Designing an antibody Fv against the flagellar export chaperone FliS

The target, FliS from Bacillota: MNDPYKNYKDNSINTMTRGEQLILLLDKAVQRLTIVSLMMEDGNFTEAIINLNKTRDIFNYLMACLDKKFEFATDLLQLYSFINAEIVKAAGKKDKTAIDNLIPIVIELRDTWKEAEKLARINK

The starting heavy chain (HC) and light chain (LC), each numbered sequentially: VH: EVQLQESGPSLVKPSQTLSLTCSVTGDTSTLIRWNWIRKFPGNKLEYMGYIFFMDNTKYNPSLKSRISITRDTSKNQYYLQLNSVTTEDTATYYCARSKLMRAMDYWGQGTTLTVSS VL: DVLMTQTPLSLPVSLGDQASISCRSSQSLVDSNGINYLEWYLQKPGQSPKLLIYKASIRASGVPDRFSGSGSGTDFTLKISRVEAEDLGVYYCFQSRHSPDTFGAGTKLELK

Predicted starting complex, target first:
Amino acid sequence: MNDPYKNYKDNSINTMTRGEQLILLLDKAVQRLTIVSLMMEDGNFTEAIINLNKTRDIFNYLMACLDKKFEFATDLLQLYSFINAEIVKAAGKKDKTAIDNLIPIVIELRDTWKEAEKLARINK
Amino acid sequence: EVQLQESGPSLVKPSQTLSLTCSVTGDTSTLIRWNWIRKFPGNKLEYMGYIFFMDNTKYNPSLKSRISITRDTSKNQYYLQLNSVTTEDTATYYCARSKLMRAMDYWGQGTTLTVSS
Amino acid sequence: DVLMTQTPLSLPVSLGDQASISCRSSQSLVDSNGINYLEWYLQKPGQSPKLLIYKASIRASGVPDRFSGSGSGTDFTLKISRVEAEDLGVYYCFQSRHSPDTFGAGTKLELK
């Protein structure tokens, strides 16, 4: 399995909570999708597809690590699968609009985890 | 401010289908479970089920194939159907919002439905 | 189904009293990450239920700090440090760990 953290070669990942690590991966997914949108606008589809594959690696990792007994596991699995399927279709059709429609969904997912982590810290 | 309002008939005959609408304003979020809950005479609450992003649904097994939750995202409306009703389905029905991994933080005002011959 | 047992079913109080409501589940509500899928709702007369507490101990937005939730696994408690008139109504615990999600029978907080 590809390790989506391999581009972070400092000690900061080793000291982060699991929730902080998840948020980092989702931030990276947003960044890569945003860059892909710009690359597609410029006609650079070769580099866009490389970044789309790296984005899929993030969601494949999230699906593989998902605890199936987690209350929200079914909803999260459906969502991660949807995102990956849309990435594959957008890459095949070179469809910038499909990528632009995904970005707010991934932002909302990241923000959902950010708020859950913030509330846990405040009430502890 | 997010607001939810249930609407539908107040009286349905036994064996018919109950159909209710939850109308939502003020919510721009996508990753939302739209829940249905009912309160029986005597103040007992029952969780009925939800619909989520891309029409993923989860239903209380006690309602089995009688329940259907659907949506129309262009109208921001969420629908409850309950088939083959009996007098035991007489209740106040609520819709409620929960963000993914959260709890039901906004509820509609409720609509009372009586099943009677 | 997970049975949610609330005690007492009726709790008469004077304003300013501390109130304590118990909720016991027939199965554990904690997951492997230590999260308890237990919520508390208040339904005031003529109103819809309002979320007070989720994950056993986290106050919802706008809920006064006189409300506190505690417990883990199968035993949970809601405490009100000083009861105010706006706190009167029926309190329900709710679990979402096991399908079907289930409510307790309710505890009516009322004036003596």
């Amino acid at each position: 399995m590809n390790d989506p953290y391999k581009n972070y070669k400092d000690n900061s990942i080793n000291t982060m909570t699991r929730g902080e690590q998840l948020i980092l991966l989702l931030d990276k997914a947003v960044q890569r999708l945003t860059i892909v949108s710009l690359m597609m606008e410029d006609g650079n589809f070769t580099e866009a597809i490389i970044n789309l594959n790296k984005t899929r690696d993030i969601f494949n990792y999230l699906m593989a690590c998902l605890d199936k007994k987690f209350e929200f596991a079914t909803d999260l699995l459906q969502l991660y699968s949807f995102i990956n399927a849309e990435i594959v279709k957008a890459a095949g059709k070179k469809d910038k609009t499909a990528i632009d429609n995904l970005i707010p969904i991934v932002i909302e997912l990241r923000d959902t985890w950010k708020e859950a982590e913030k509330l846990a810290r405040i009430n502890k | 401010e997010v607001q939810l309002q249930e609407s539908g008939p107040s009286l349905v005959k036994p064996s018919q289908t109950l159909s209710l609408t939850c109308s939502v304003t003020g919510d721009t979020s996508t990753l939302i479970r739209w829940n249905w809950i009912r309160k029986f005479p005597g103040n007992k609450l029952e969780y009925m089920g939800y619909i989520f992003f891309m029409d993923n649904t989860k239903y209380n097994p006690s309602l089995k194939s009688r329940i259907s939750i659907t949506r129309d995202t262009s109208k921001n409306q969420y629908y409850l159907q309950l088939n083959s009703v009996t007098t035991e389905d007489t209740a106040t029905y609520y819709c409620a919002r929960s963000k993914l991994m959260r709890a039901m933080d906004y509820w509609g005002q409720g609509t009372t439905l009586t099943v009677s011959s | 189904d997970v049975l949610m047992t609330q005690t007492p079913l009726s709790l008469p109080v004077s304003l300013g009293d501390q109130a304590s409501i118990s909720c016991r589940s027939s199965q554990s509500l904690v997951d492997s990450n230590g999260i308890n899928y237990l919520e508390w709702y208040l339904q005031k007369p003529g109103q819809s239920p309002k979320l007070l507490i989720y994950k056993a101990s986290i106050r919802a937005s706008g809920v006064p700090d006189r409300f506190s939730g505690s417990g883990s696994g199968t035993d949970f408690t809601l405490k009100i440090s000083r009861v105010e008139a706006e706190d009167l109504g029926v309190y329900y615990c709710f679990q979402s760990r096991h399908s079907p999600d289930t409510f307790g029978a309710g505890t009516k907080l009322e004036l003596k």

Every structure here is a prediction, and every verdict on binding is computed from those structures rather than measured.

In the starting design, HC N56 hydrogen-bonds to target D75, and HC R102 rests against target E115. Is HC N56L/R102I predicted to outperform that design? No, they perform alike, so neither edit is kept. Leucine lies against target D75 and Q78, and isoleucine still meets E115, suggesting that neither polar side chain is essential.

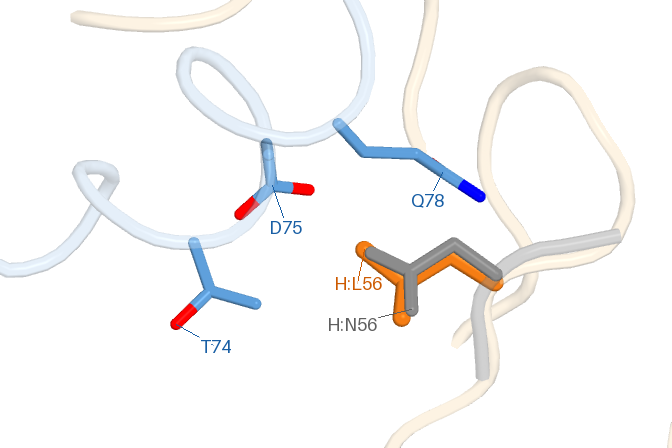
HC N56L beside target T74, D75 and Q78, with the old side chain gray, the new one orange and target residues blue. The close-ups each come from a single predicted structure, whose polar contacts are dashed; some don't hold up in repeat predictions, and the text doesn't count them.

HC M54, in CDR-H2, leans on target F82. Is HC M54Q expected to retain less affinity than the running best? No, it holds more and becomes the running best. Glutamine keeps the F82 contact, and nearby HC N56 gains a hydrogen bond to target Q78. A less greasy residue may help this loop settle.

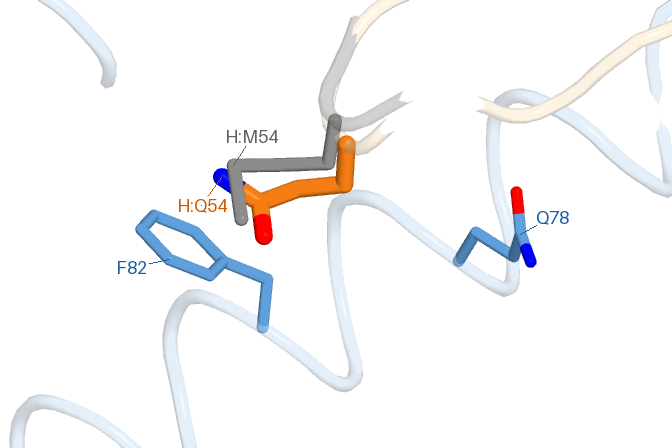
HC M54Q with target Q78 and F82.

HC F52 lies against target D75. Is HC F52K predicted to be worse at binding? Yes, far worse, and it is dropped. Lysine forms a salt bridge with D75 and a hydrogen bond to target Q78, but HC Y50 loses its hold on D75. The new bonds apparently cannot replace an aromatic ring that may organize its neighbors.

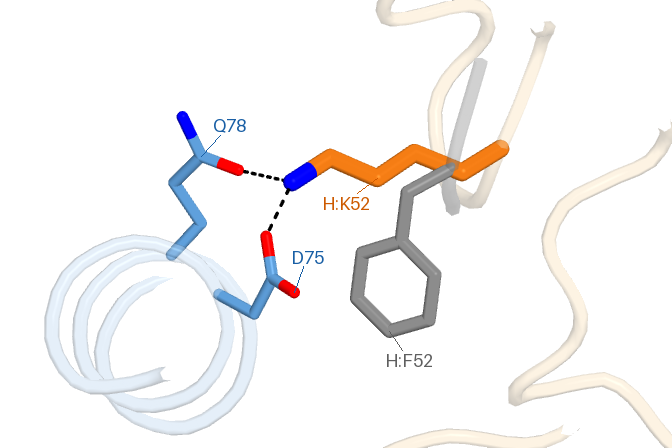
HC F52K with target D75 and Q78.

HC T30 hydrogen-bonds to target E108 through both backbone and side chain, LC I58 touches target L119, and LC D101 sits near target E71. Does HC T30K with LC I58N/D101T show enhanced predicted affinity? Yes, and all three edits carry forward. HC K30 keeps the backbone bond, LC N58 hydrogen-bonds to target N123, and LC T101 fits against E71. LC R97 also engages target K69. Relieving repulsion between two acids plausibly helps, though no single edit can take the credit.

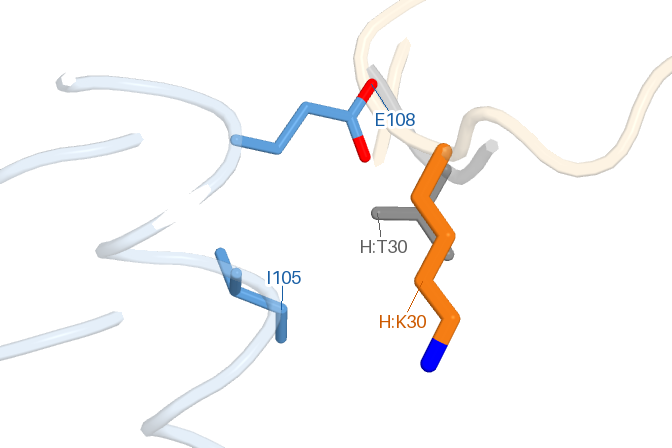
HC T30K with target I105 and E108.

LC R97 now touches target K69 and hydrogen-bonds to its backbone. Does LC R97Q outperform the running best in the model? No, they perform alike, and arginine stays. The glutamine makes a backbone-to-backbone bond with target E71 instead, perhaps an even trade.

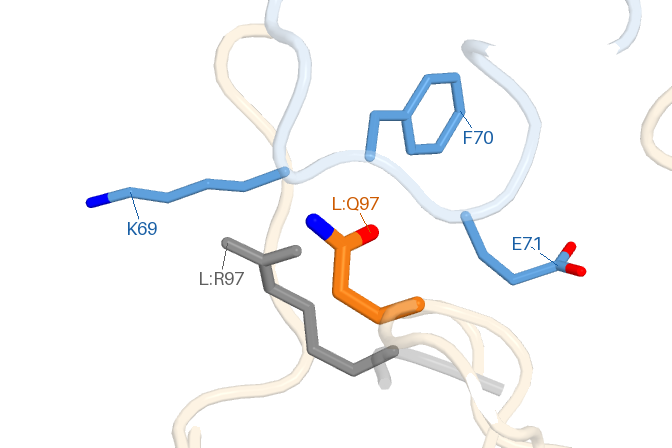
LC R97Q with target K69, F70 and E71.

HC R102 contacts target E115 and hydrogen-bonds to the backbone of target T112. Is HC R102K predicted to retain less affinity? No, it retains about the same and is not adopted. Lysine stays against E115 without the T112 bond, which therefore seems to contribute little.

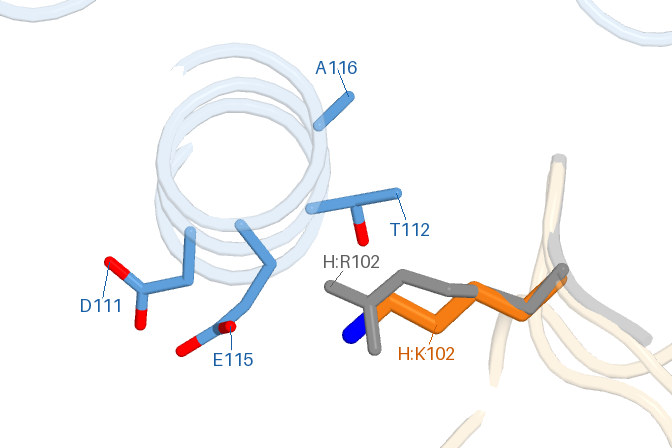
HC R102K with target D111, T112, E115 and A116.

HC N56 hydrogen-bonds to target Q78, and LC T101 touches target E71. Is HC N56E with LC T101F worse at binding in the prediction? Yes, worse, so both are discarded. Each new residue still meets its partner, but the Q78 bond disappears. Since leucine was tolerated at HC 56, likelier causes are the added negative charge near target D75 or the bulky ring beside E71.

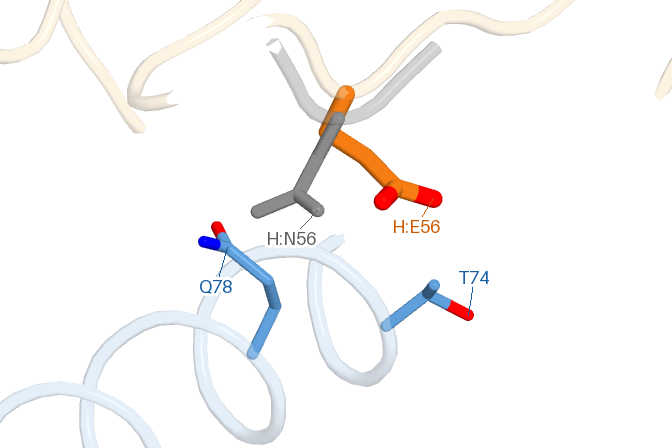
HC N56E with target T74 and Q78.

LC S96 and S99 only graze target E71. Does LC S96Y/S99K show enhanced computed affinity? No, it is comparable, and the serines remain. Tyrosine reaches target E71 and F72, while lysine finds no lasting partner. HC R102 gains a salt bridge to target E115, but LC R97 releases target K69, so gains and losses may cancel.

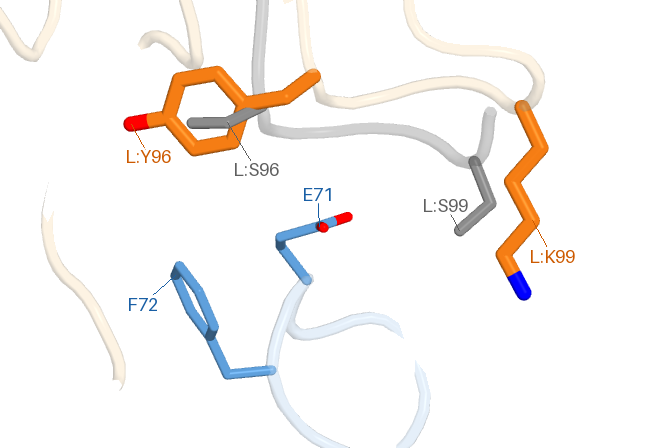
LC S96Y/S99K with target E71 and F72.

HC L100 sits against target L76, LC D31 against target F70, and LC T101 against target E71. Is HC L100Y with LC D31Q/T101I expected to outperform the running best? No, it underperforms and is set aside. Tyrosine hydrogen-bonds to the backbone of target F72 and L76, glutamine bonds to target D67, and isoleucine keeps the E71 contact. Elsewhere, HC R102 loses its bond to target T112, but the contacts do not explain the decline. Both candidates with a larger, nonpolar LC 101 fare worse, though both carry other edits.

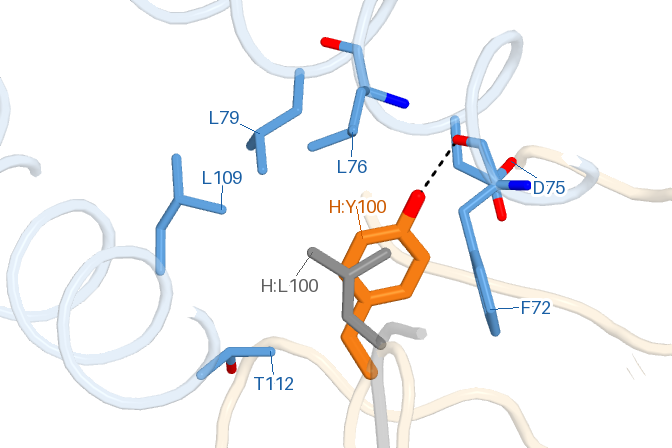
HC L100Y with target F72, D75, L76, L79, L109 and T112.

HC N56 still touches and hydrogen-bonds to target Q78. Is HC N56T, on its own, predicted to retain less affinity? No, it retains about the same, and asparagine stays. Threonine touches Q78 without the bond, which suggests that this bond is dispensable.

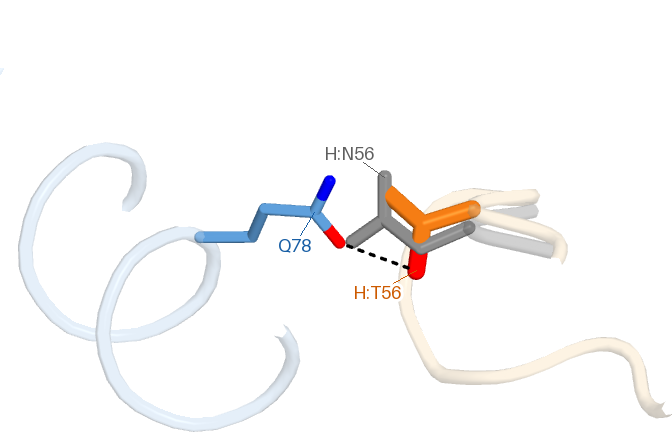
HC N56T with target Q78.

HC R33 forms salt bridges with target E71 and D75 and touches F72. HC Y50 hydrogen-bonds to D75, while HC R102 meets target T112 and E115. Is HC R33F/Y50M/R102M predicted to be worse at binding? Yes, far worse, and it is rejected. The model cannot place this candidate reliably, so its contacts are unknown. Because HC 102 tolerates other residues, stripping the two target acids of their polar partners is the likelier cause.

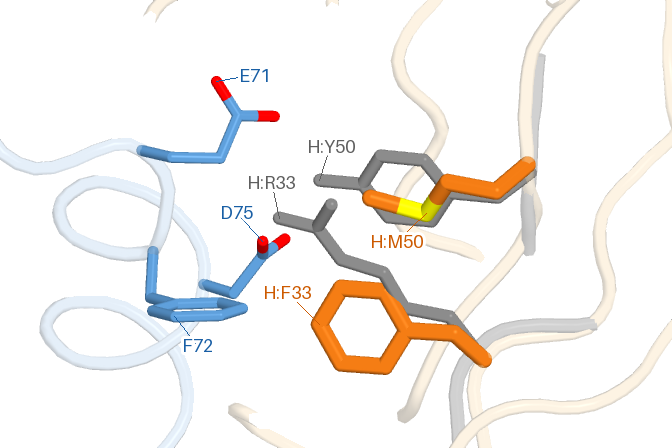
HC R33F/Y50M with target E71, F72 and D75.

HC Q54 rests on target F82. Does HC Q54G show enhanced affinity in the model? No, it is comparable, and glutamine is retained. Glycine makes no stable contact, so the earlier gain here may owe more to removing methionine than to adding glutamine.

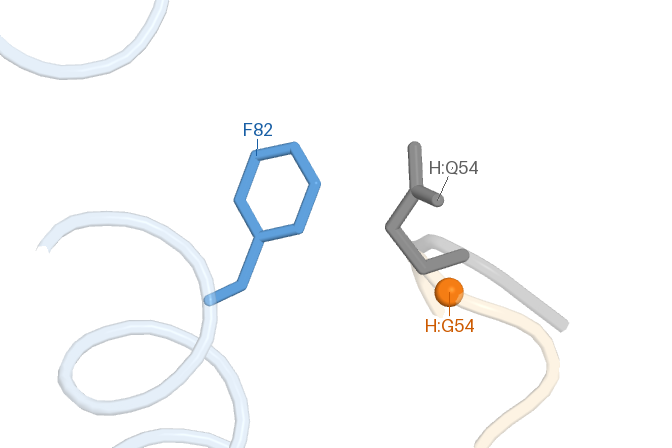
HC Q54G with target F82.

HC R102 still meets target T112 and E115, and the framework residue LC Y54 lies on target L119. Is HC R102G with LC Y54N predicted to outperform the running best? Yes, it outperforms, and both edits are kept. Glycine has no persistent contact and asparagine merely brushes L119, but LC N58 now reaches L119 and HC L100 reaches target D75. Removing bulk may let the surrounding loops sit closer, although the two edits' effects cannot be separated.

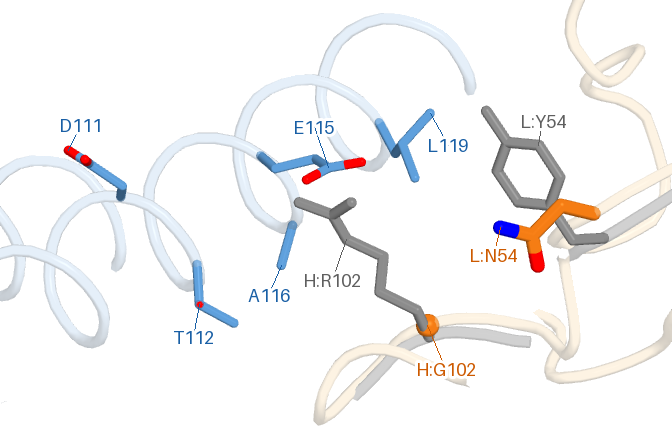
HC R102G and LC Y54N with target D111, T112, E115, A116 and L119.

HC Y50 lies against target D75 and hydrogen-bonds to it. Is HC Y50H expected to retain less affinity? No, it retains about the same, so tyrosine stays. Histidine preserves the hydrogen bond with less packing, hinting that a polar partner for D75 matters more than ring size.

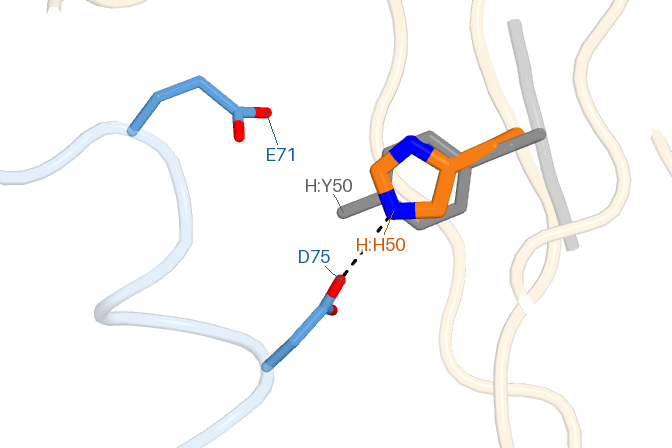
HC Y50H with target E71 and D75.

HC Q54 touches target F82, LC N33 skims target F70 and K124, and LC N58 contacts target L119 and hydrogen-bonds to N123. Is HC Q54K with LC N33W/N58Y worse at binding in the prediction? No, they are comparable, and the running best stands. Lysine keeps F82, tryptophan spreads across target R18, G19, F70 and W113, and tyrosine covers L119, I122 and N123. The wider contact brings no clear gain, possibly because the N123 hydrogen bond is lost.

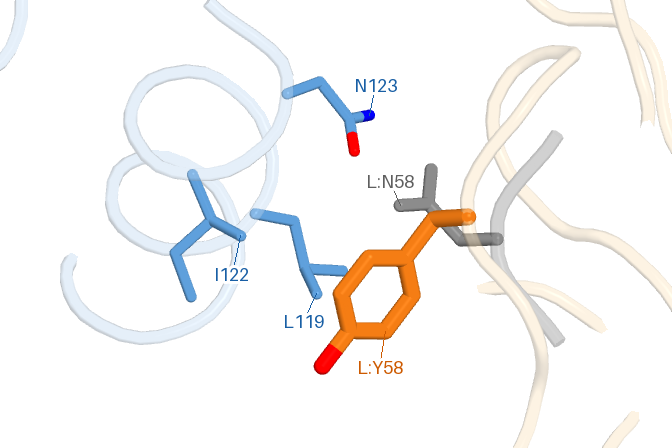
LC N58Y with target L119, I122 and N123.

The overall best carries HC T30K/M54Q/R102G and LC Y54N/I58N/D101T. It has a confidently modelled interface and is predicted to bind far better than the start.

Its sequence: VH: EVQLQESGPSLVKPSQTLSLTCSVTGDTSKLIRWNWIRKFPGNKLEYMGYIFFQDNTKYNPSLKSRISITRDTSKNQYYLQLNSVTTEDTATYYCARSKLMGAMDYWGQGTTLTVSS VL: DVLMTQTPLSLPVSLGDQASISCRSSQSLVDSNGINYLEWYLQKPGQSPKLLINKASNRASGVPDRFSGSGSGTDFTLKISRVEAEDLGVYYCFQSRHSPTTFGAGTKLELK

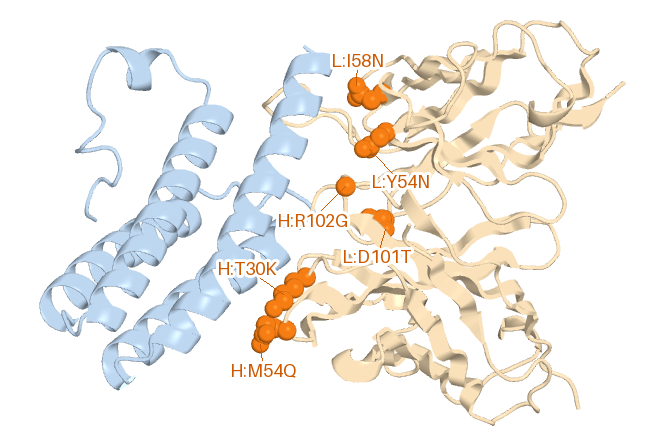
The final complex, with the target pale blue, the binder pale orange and side chains that differ from the start as orange spheres.

The predictions favor a binder that meets this target's acids with positive or polar groups. HC R33 bridges target E71 and D75, HC K58 pairs with E71, and HC K99 pairs with target E115. D75 also takes a hydrogen bond from tyrosine or histidine at HC 50, with phenylalanine alongside at HC 52, while the backbone of HC 30 and 31 holds target E108.

Nonpolar side chains cover the target's hydrophobic surface. HC L31 and F53 together meet target L79, F82, I105 and L109, and HC L100 and M101 meet target F72, L76 and W113. Of these four binder positions only HC 100 is tested, so their importance is largely inferred from structure.

The favored designs also have a small neutral residue at LC 101, a polar one at LC 58, and less bulk at HC 102 and LC 54, though these arrive in combinations. HC 54 accepts glutamine, glycine or lysine, and HC 56 accepts several uncharged residues. The predictions argue against lysine at HC 52 and against making HC 33 and 50 both nonpolar. More tentatively, they discourage acids near target E71 or D75 and larger nonpolar residues at LC 101. Extra contacts alone are no assurance of better predicted binding.